# Editing a minibinder against a Bacteroidota toxin

The target is a toxin from Bacteroidota, or possibly one domain of it: MVTKEVVEAFLKEFHQKLKIFSIIFRDDRGKNAQTLAELEITPKYRETVIKEIKVEDYCQGPIVDTLNHMGDMWVFGKDIKGQEVYIKISLGQENTNTICVSFHIAEYKMNYKFKGEKQ

The starting design is a helical minibinder of 93 residues: SMSLAELEALFKKKARALMKVLKKFGYLSPETEKFFEDALNSPEFDAEKMAELLHSYLDDLEGLTKKERKAIRAAFEEVIEVFEKIEAVKAAQ

Here is the predicted structure of the unmutated complex.
Amino acid sequence: MVTKEVVEAFLKEFHQKLKIFSIIFRDDRGKNAQTLAELEITPKYRETVIKEIKVEDYCQGPIVDTLNHMGDMWVFGKDIKGQEVYIKISLGQENTNTICVSFHIAEYKMNYKFKGEKQ
Amino acid sequence: SMSLAELEALFKKKARALMKVLKKFGYLSPETEKFFEDALNSPEFDAEKMAELLHSYLDDLEGLTKKERKAIRAAFEEVIEVFEKIEAVKAAQ
């Protein structure tokens, strides 16, 4: 079972690694590139959104990468200009960049497991 | 109303129906099919984890035609419908 503490630990490691090795976006994926245009946001703003991901944004993960072999993947949701955005990220390989596999408007319902906790 | 065991059996049926749609359109290799079947048949089977795995897999697909997208979405929504019933039963306990 994925706990809040497990997600916090992942995010801490992800943000530290992002700061050191930067992040690569899979913009070769049409969904990702098209979303920037649809939301009228810049790649720099997208990176800011990634840097501000919090535990309450958590939806899924770790998830085995059966298609791309990039290691475990983690899914978060963010509201950007009133649209729910599906964000899938990975730590990537040791001593290399982090990876944003998906950044696009959600195609299916997303469930937030820790949103609204501690009220 | 259906028991948790009956709902889990239905979930697996709907998950396999989605897999058949994916296979029909060429989006499910034998290797990936075996991986999903092993997860469905596992004594550690978990509907939430399986739904999450399927969602992520569908997100990774590229180049879907309009017809393919519609069929895959319909099949996946049936999986999610059963999953939501499973979660409702668990919450009532």

The site combines the target's strand residues Y86, K88, S102 and H104 with R29 and K31 and two loop stretches, Q60 to H69 and A106 to K113. The binder meets it mainly through helix 3, with further contacts from helices 2 and 4.

None of these binders has been made or tested, so all structures and outcomes are predictions. Each mutant is built from and compared with the incumbent, the best design so far. Edits always name binder residues.

## R73K

Would R73K tighten or loosen the predicted grip on the target?

Result: Neither, likely, and the incumbent stays. In helix 4, R73 hydrogen-bonds to the backbone of target E107 and rests against target Y108. Lysine keeps the positive charge but makes no lasting contact, which suggests that these arginine contacts add little.

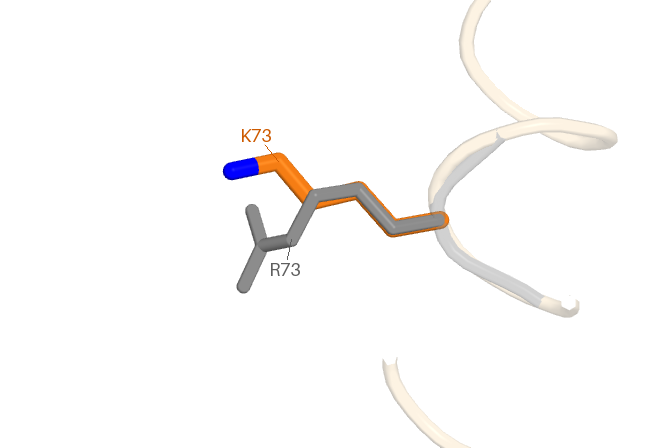
R73K, with the old binder laid onto the new pose, the old side chain gray and the new orange; target residues, blue elsewhere, are too distant to be drawn. Dashes in these pictures mark polar contacts in a single prediction; some don't hold up in repeat predictions, and the text doesn't count them.

## L53Q

Is L53Q worth synthesizing if the goal is tighter binding?

Result: Likely yes, as predicted binding is far better. L53, in helix 3, only grazes target I63 and V64. Glutamine settles against I63 and hydrogen-bonds to the V64 backbone. In helix 2, binder E31 and T32 gain hydrogen bonds to target H69 and T66, respectively, while binder E84 loses its salt bridge to target K109.

The gain plausibly comes from giving the loop's backbone a polar partner, which leucine cannot be. This mutant becomes the incumbent.

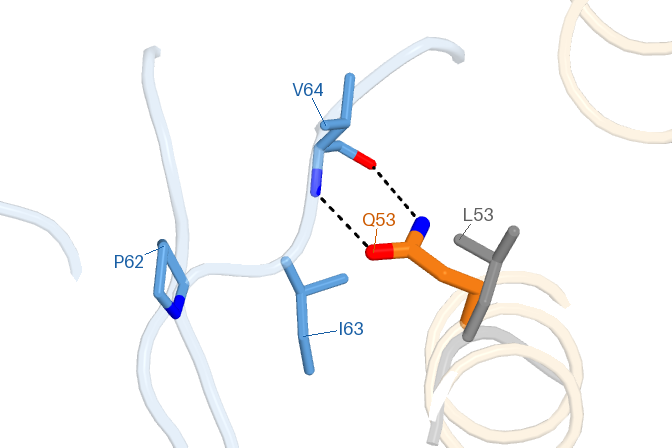
L53Q beside target P62, I63 and V64.

## Y27R+A51F

Does Y27R+A51F make a better or a worse binder?

Result: A better one, by prediction, and both edits carry forward. Loop position 27 has no stable target contact before or after. In helix 3, phenylalanine just reaches target Q60, which alanine does not. Elsewhere, binder E52 gains a hydrogen bond to the backbone of target G61, and binder Q53 and I80 pack against target V64 and Y108, respectively. The edited residues' own contacts explain little, and neither edit can be credited alone.

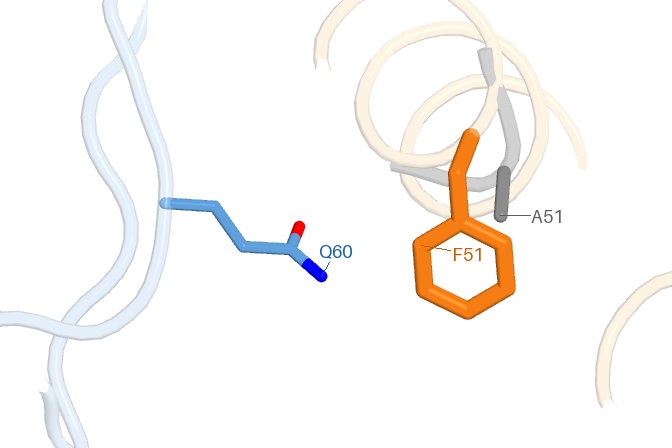
A51F beside target Q60.

## E52Q+S56Q+D60E+F76R

Would E52Q+S56Q+D60E+F76R tighten or loosen the grip?

Result: Loosen it greatly, the prediction says, so the incumbent stays. In helix 3, E52 pairs with target K113, S56 contacts target I63 and K88, and D60 pairs with target R29 and K88. F76, in helix 4, lies against target Y108. The mutant has no reliable bound arrangement. Longer side chains at 56 and 60 may crowd the interface, but the four effects cannot be separated.

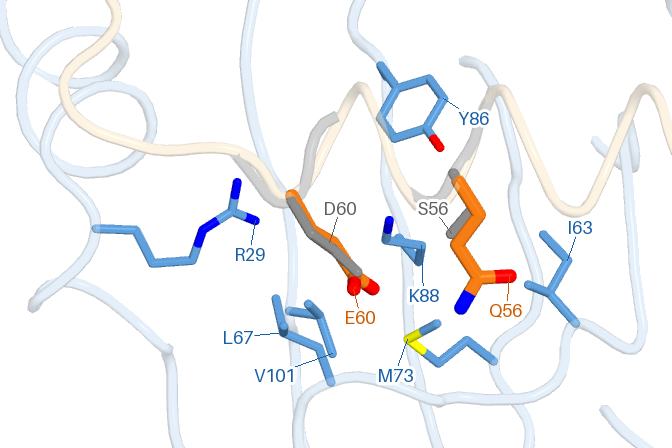
S56Q and D60E laid onto the earlier design's pose, near target R29, I63, L67 and K88.

## D59L

Is D59L worth making for tighter binding?

Result: No, it is predicted to bind far worse and is dropped. D59, in helix 3, forms salt bridges with target R29, K31 and K88 and hydrogen bonds with target S102 and H104. With leucine, the binder cannot be placed confidently. A hydrocarbon side chain probably leaves this polar pocket without the partners it needs.

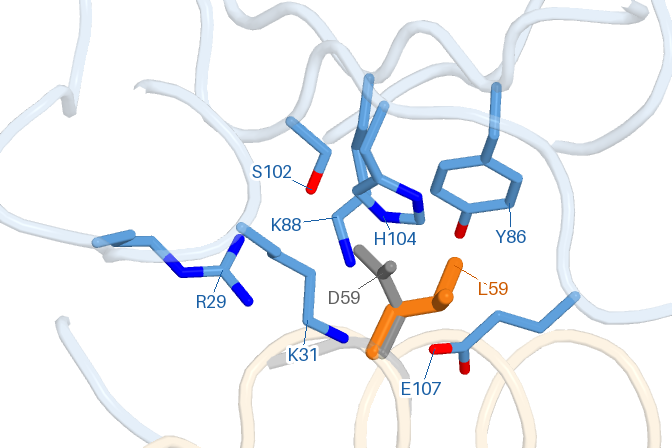
D59L laid onto the earlier design's pose, among target R29, K31, K88, S102 and H104.

## F35K+Y57H+D59Q+R73K

Is the binder better or worse with F35K+Y57H+D59Q+R73K?

Result: Far worse in predicted binding, so the incumbent stays. Q59 trades aspartate's salt bridges for hydrogen bonds to the backbone of target E107 and Y108. K35, in helix 2, keeps contact with target T66 but loses V64. H57 gives up light contacts with target T66 and L67, and K73 loses the bond to target E107. Binder E52 and Q53 also lose their bonds to the target backbone. A weaker hold on the target loop around V64 may matter, though no edit is isolated.

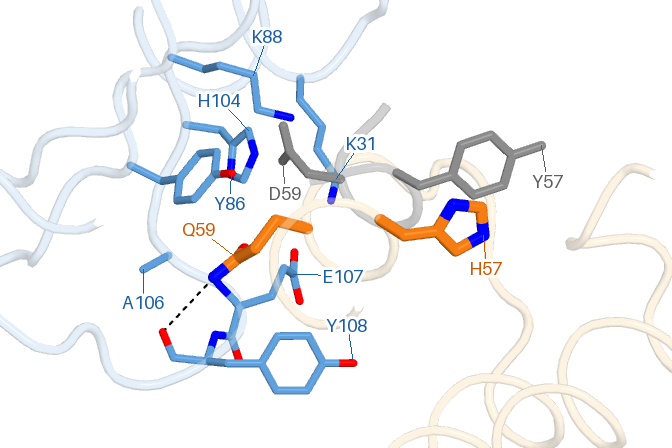
D59Q and Y57H, with target K31, Y86, H104, E107 and Y108.

## Q53N+D59N

Would Q53N+D59N strengthen or weaken the hold on the target?

Result: Weaken it sharply, as modelled, and neither edit is kept. N53, a carbon shorter than glutamine, only brushes target I63 and misses the V64 backbone. N59 still lies against target Y86 but loses aspartate's salt bridges and side-chain hydrogen bonds. Asparagine may be too short at both positions to reach the target backbone, and at 59 it has no charge to fall back on. Either edit could dominate.

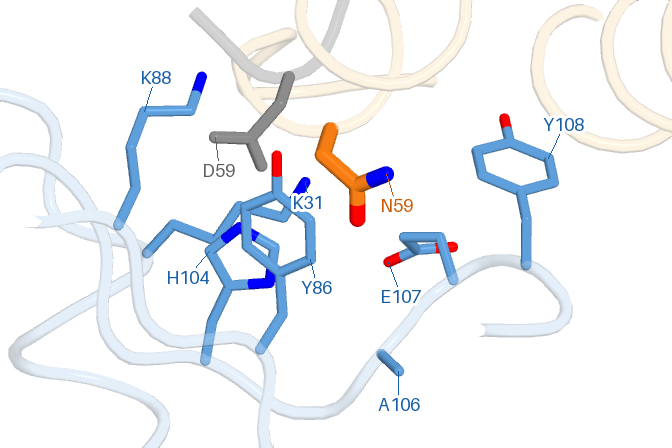
D59N among target K31, Y86, K88 and H104.

## E44K+Q53E+Y57F+D59E

Does E44K+Q53E+Y57F+D59E merit synthesis if affinity is the goal?

Result: Probably not; predicted binding looks unchanged, and the incumbent stays. E59 gives up aspartate's salt bridges but reaches the backbone of target E107 and Y108, while binder D60 takes over the bonds to target S102 and H104. E53 keeps glutamine's contacts, F57 loses a light touch on target T66 and L67, and loop position 44 stays out of contact. Binder E62 loses its salt bridge to target R29. Gains and losses may cancel.

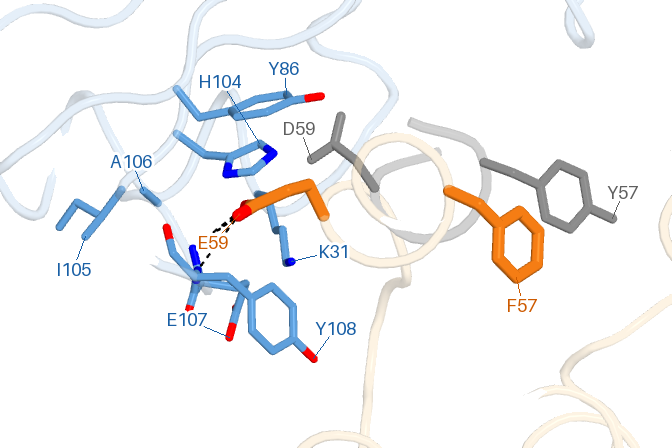
D59E and Y57F, with target K31, Y86, H104, E107 and Y108.

## P30K+F36W+D59E+I80E

Does P30K+F36W+D59E+I80E give a better or a worse binder?

Result: A better binder is predicted, and it becomes the incumbent. Positions 30 and 36, in helix 2, have no steady contact in either design. E59 again exchanges salt bridges for bonds to the backbone of target E107 and Y108. In helix 4, position 80 swaps packing on target Y108 for a salt bridge with target K109. Binder Y57 and L58 now pack against target L67 and Y108, respectively.

The new charge pair is a plausible contributor, but all four edits carry forward with no way to divide the credit.

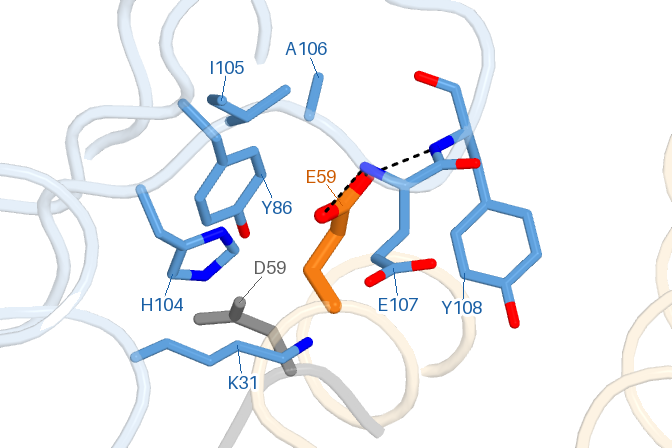
D59E among target K31, Y86, H104, A106, E107 and Y108.

## E84D

Would E84D tighten or loosen the modelled grip?

Result: Neither, likely, so E84 stays. In the incumbent, this helix 4 glutamate again pairs with target K109, and the shorter aspartate loses that contact. The bridge seems dispensable, perhaps because binder E80 pairs with the same lysine.

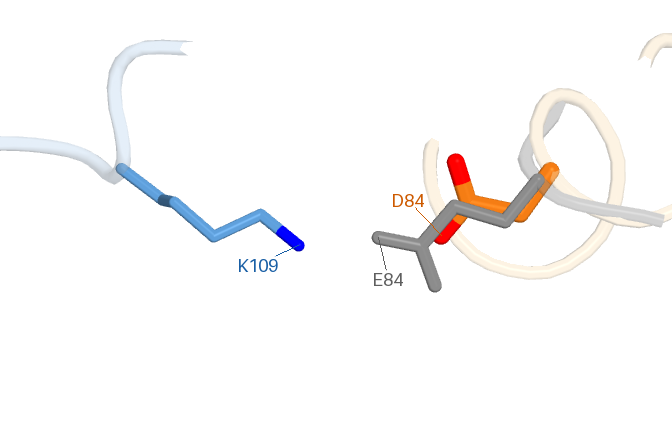
E84D beside target K109.

## H55F

Is H55F worth synthesizing for a tighter complex?

Result: No, it is expected to bind worse, and H55 stays. This helix 3 histidine hydrogen-bonds to target Q60 and packs against target Q60 and Y108. Phenylalanine adds packing with target Y86 and K109 but cannot make the hydrogen bond, and binder E84 loses its salt bridge. The extra packing apparently fails to repay the lost polar contacts.

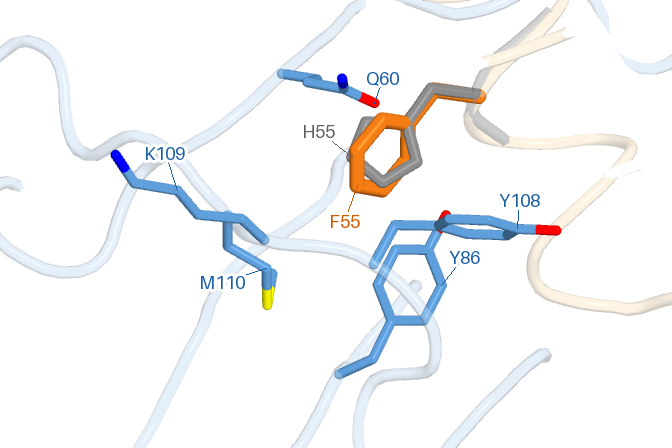
H55F among target Q60, Y86, Y108 and K109.

## S29P+F51Y+E59Q+R73K

Does S29P+F51Y+E59Q+R73K improve or worsen the binder?

Result: Neither; predicted binding is comparable, and the incumbent stays. Loop position 29 and helix position 51 touch the target only lightly in both designs. Q59 keeps glutamate's bonds to the backbone of target E107 and Y108, suggesting that reach and hydrogen bonding matter more than charge in this arrangement. K73 loses the salt bridge to target E107 but keeps arginine's other contacts.

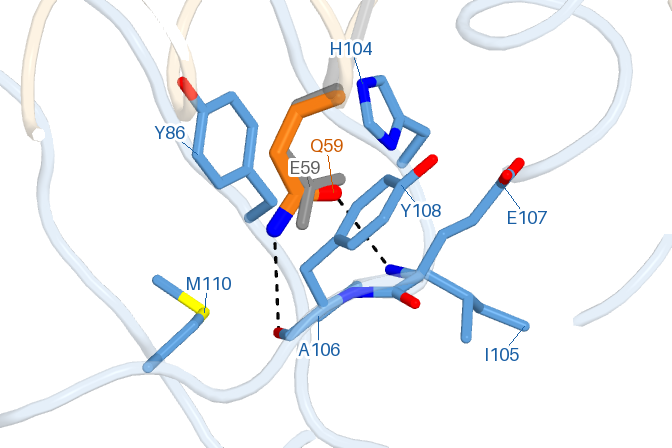
E59Q among target Y86, H104, E107 and Y108.

## D60T

Would D60T firm up or relax the grip on the target?

Result: Relax it greatly, by prediction, so D60 stays. This helix 3 aspartate forms a salt bridge with target K88 and hydrogen bonds with target S102 and H104. Threonine merely skims target R29 and K88, and binder T32, E52 and S56 each lose a hydrogen bond. The carboxylate appears to anchor the helix in a way that a neutral, branched side chain cannot.

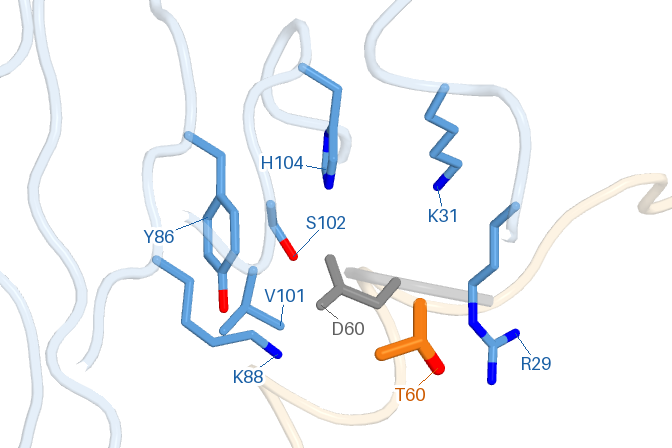
D60T among target R29, K88, S102 and H104.

## E52N+E59R+E62S+R69E

Is E52N+E59R+E62S+R69E worth making for stronger binding?

Result: No, predicted binding is far worse, and the edits are dropped. In the incumbent, E52 bonds to the backbone of target G61, E59 to that of target E107 and Y108, and loop residue E62 to that of target K31. R69, in helix 4, pairs with target E107. The mutant yields no trustworthy complex. Arginine at 59 may be too bulky and positive for a pocket near target K31, though the other edits could share the blame.

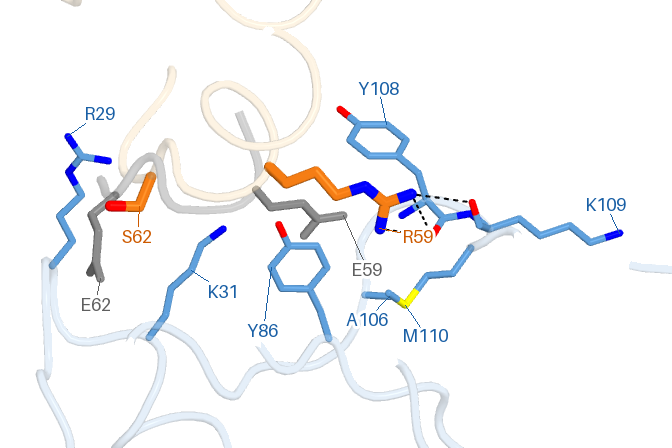
E59R and E62S, with target R29, K31, Y86 and Y108.

## T32Y+S56Y+E59F+R73L

Does T32Y+S56Y+E59F+R73L leave a better or a worse binder?

Result: A far worse one, as computed, so the incumbent stays. All four original side chains make hydrogen bonds: T32 to target T66, S56 to target K88, and E59 and R73 to the backbone of target E107. No dependable pose emerges for the mutant. Rings at 56 and 59 may overfill the site while removing polar partners, but neither is tried alone.

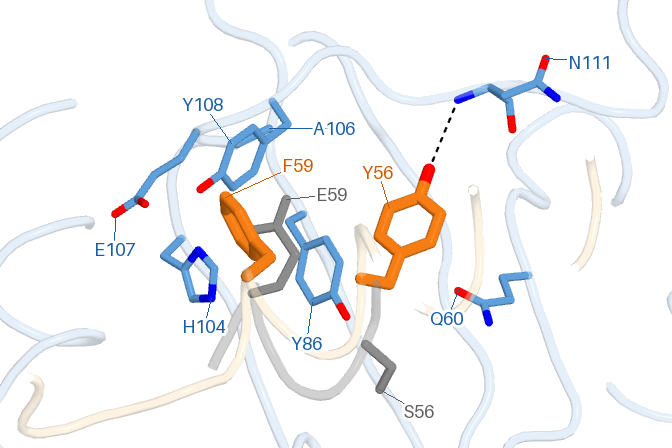
E59F and S56Y, with target Q60, Y86, H104 and Y108.

## E31D+F51Y+S56K+E62D

Would E31D+F51Y+S56K+E62D tighten or loosen the hold?

Result: Loosen it by a wide predicted margin, and nothing is kept. The edits shorten E31 and E62, which bond to target H69 and K31, respectively, and add a hydroxyl to F51 near target Q60. They also put a long, positive side chain where S56 meets target I63 and K88. Crowding and repulsion there are plausible, but the mutant's placement is too uncertain to show a cause.

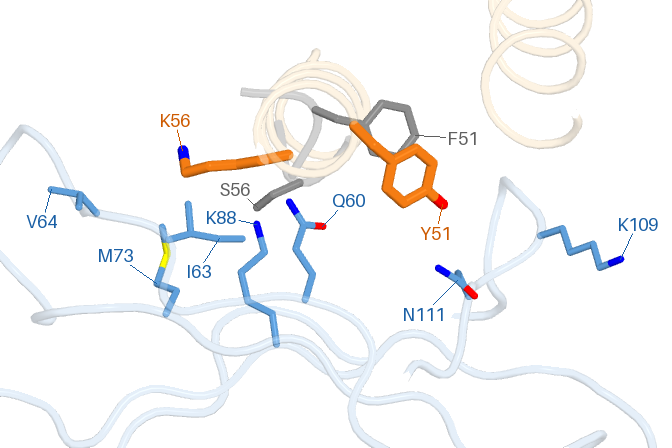
S56K and F51Y, with target Q60, I63, V64 and K88.

## E31Y+E59V

Is E31Y+E59V worth synthesizing to gain affinity?

Result: No, it is predicted to bind worse, so the incumbent stays. Y31 replaces a hydrogen bond to target H69 with packing against target T66 and H69. V59 still touches target Y86 and Y108 but cannot make glutamate's bonds to the target backbone. Binder H55 also lets go of target Q60. Despite new packing elsewhere, the lost hydrogen bonds probably cost more, with each edit's share unknown.

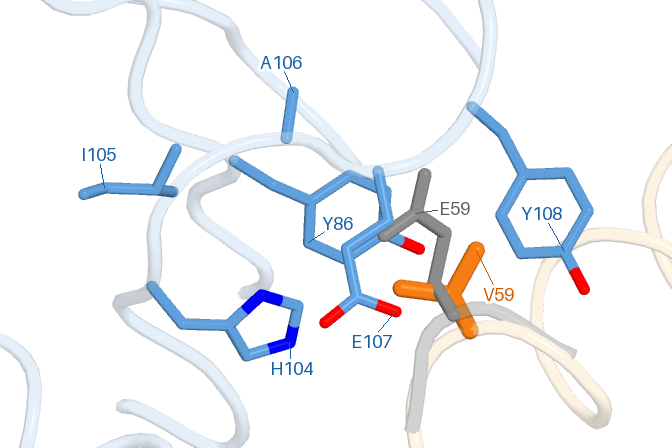
E59V among target Y86, H104, E107 and Y108.

## L58A+R73S

Does L58A+R73S turn this into a better or a worse binder?

Result: Neither; computed binding stays comparable, and the incumbent stands. In helix 3, alanine still rests against target Y108, as leucine does. S73 loses arginine's hydrogen bond and salt bridge to target E107 and only grazes Y108. Neither large side chain seems essential.

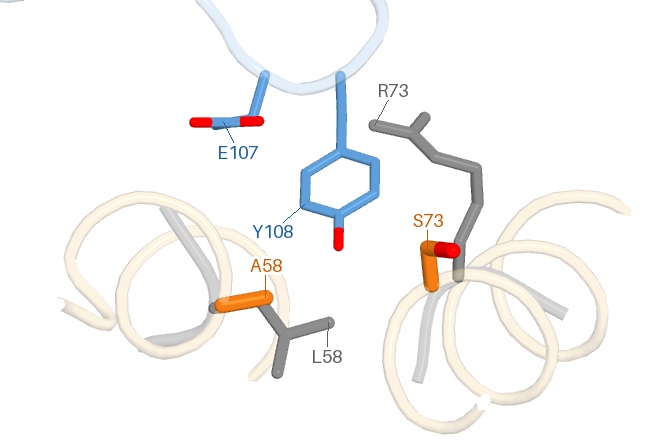
R73S and L58A beside target E107 and Y108.

## The final design

The best design overall carries Y27R+P30K+F36W+A51F+L53Q+D59E+I80E and is predicted to bind far better than the start, with a confidently modelled interface.

Its sequence is: SMSLAELEALFKKKARALMKVLKKFGRLSKETEKFWEDALNSPEFDAEKMFEQLHSYLEDLEGLTKKERKAIRAAFEEVEEVFEKIEAVKAAQ

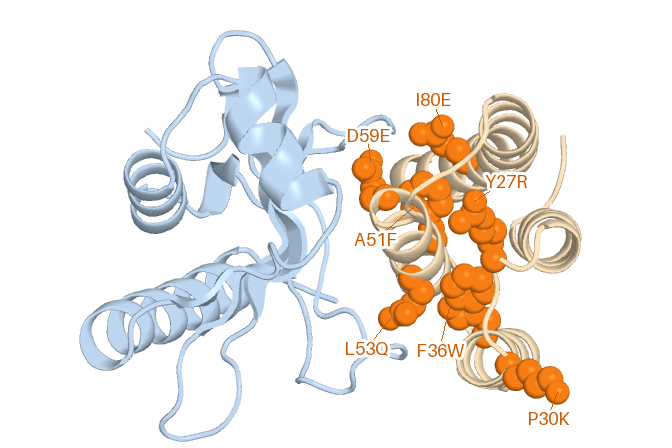
The whole final complex, with the target pale blue, the binder pale orange and side chains that differ from the start as orange spheres.

## What this target wants from a binder

The predictions favor a helix 3 with well-placed polar side chains. At binder position 53, glutamine reaches the backbone of target V64, as can glutamate. Histidine at 55 bonds to target Q60, a small serine at 56 fits against target I63 and K88, and aspartate at 60 engages target K88, S102 and H104. At 59, glutamate or glutamine reaches the backbone of target E107 and Y108, while aspartate uses salt bridges instead.

Helix 2 supports this core along target V64 to H69, and helix 4 offers F76 to target Y108 and acidic side chains to target K109. Binder positions 58, 73 and 84 appear tolerant of smaller residues.

The predictions argue against leucine at 59, threonine at 60 and phenylalanine at 55. Less certainly, because the evidence comes from combined edits, they disfavor larger side chains at 56, asparagine at 53 or 59, and valine, phenylalanine or arginine at 59. Above all, they favor keeping the central hydrogen bonds over trading them for hydrophobic packing.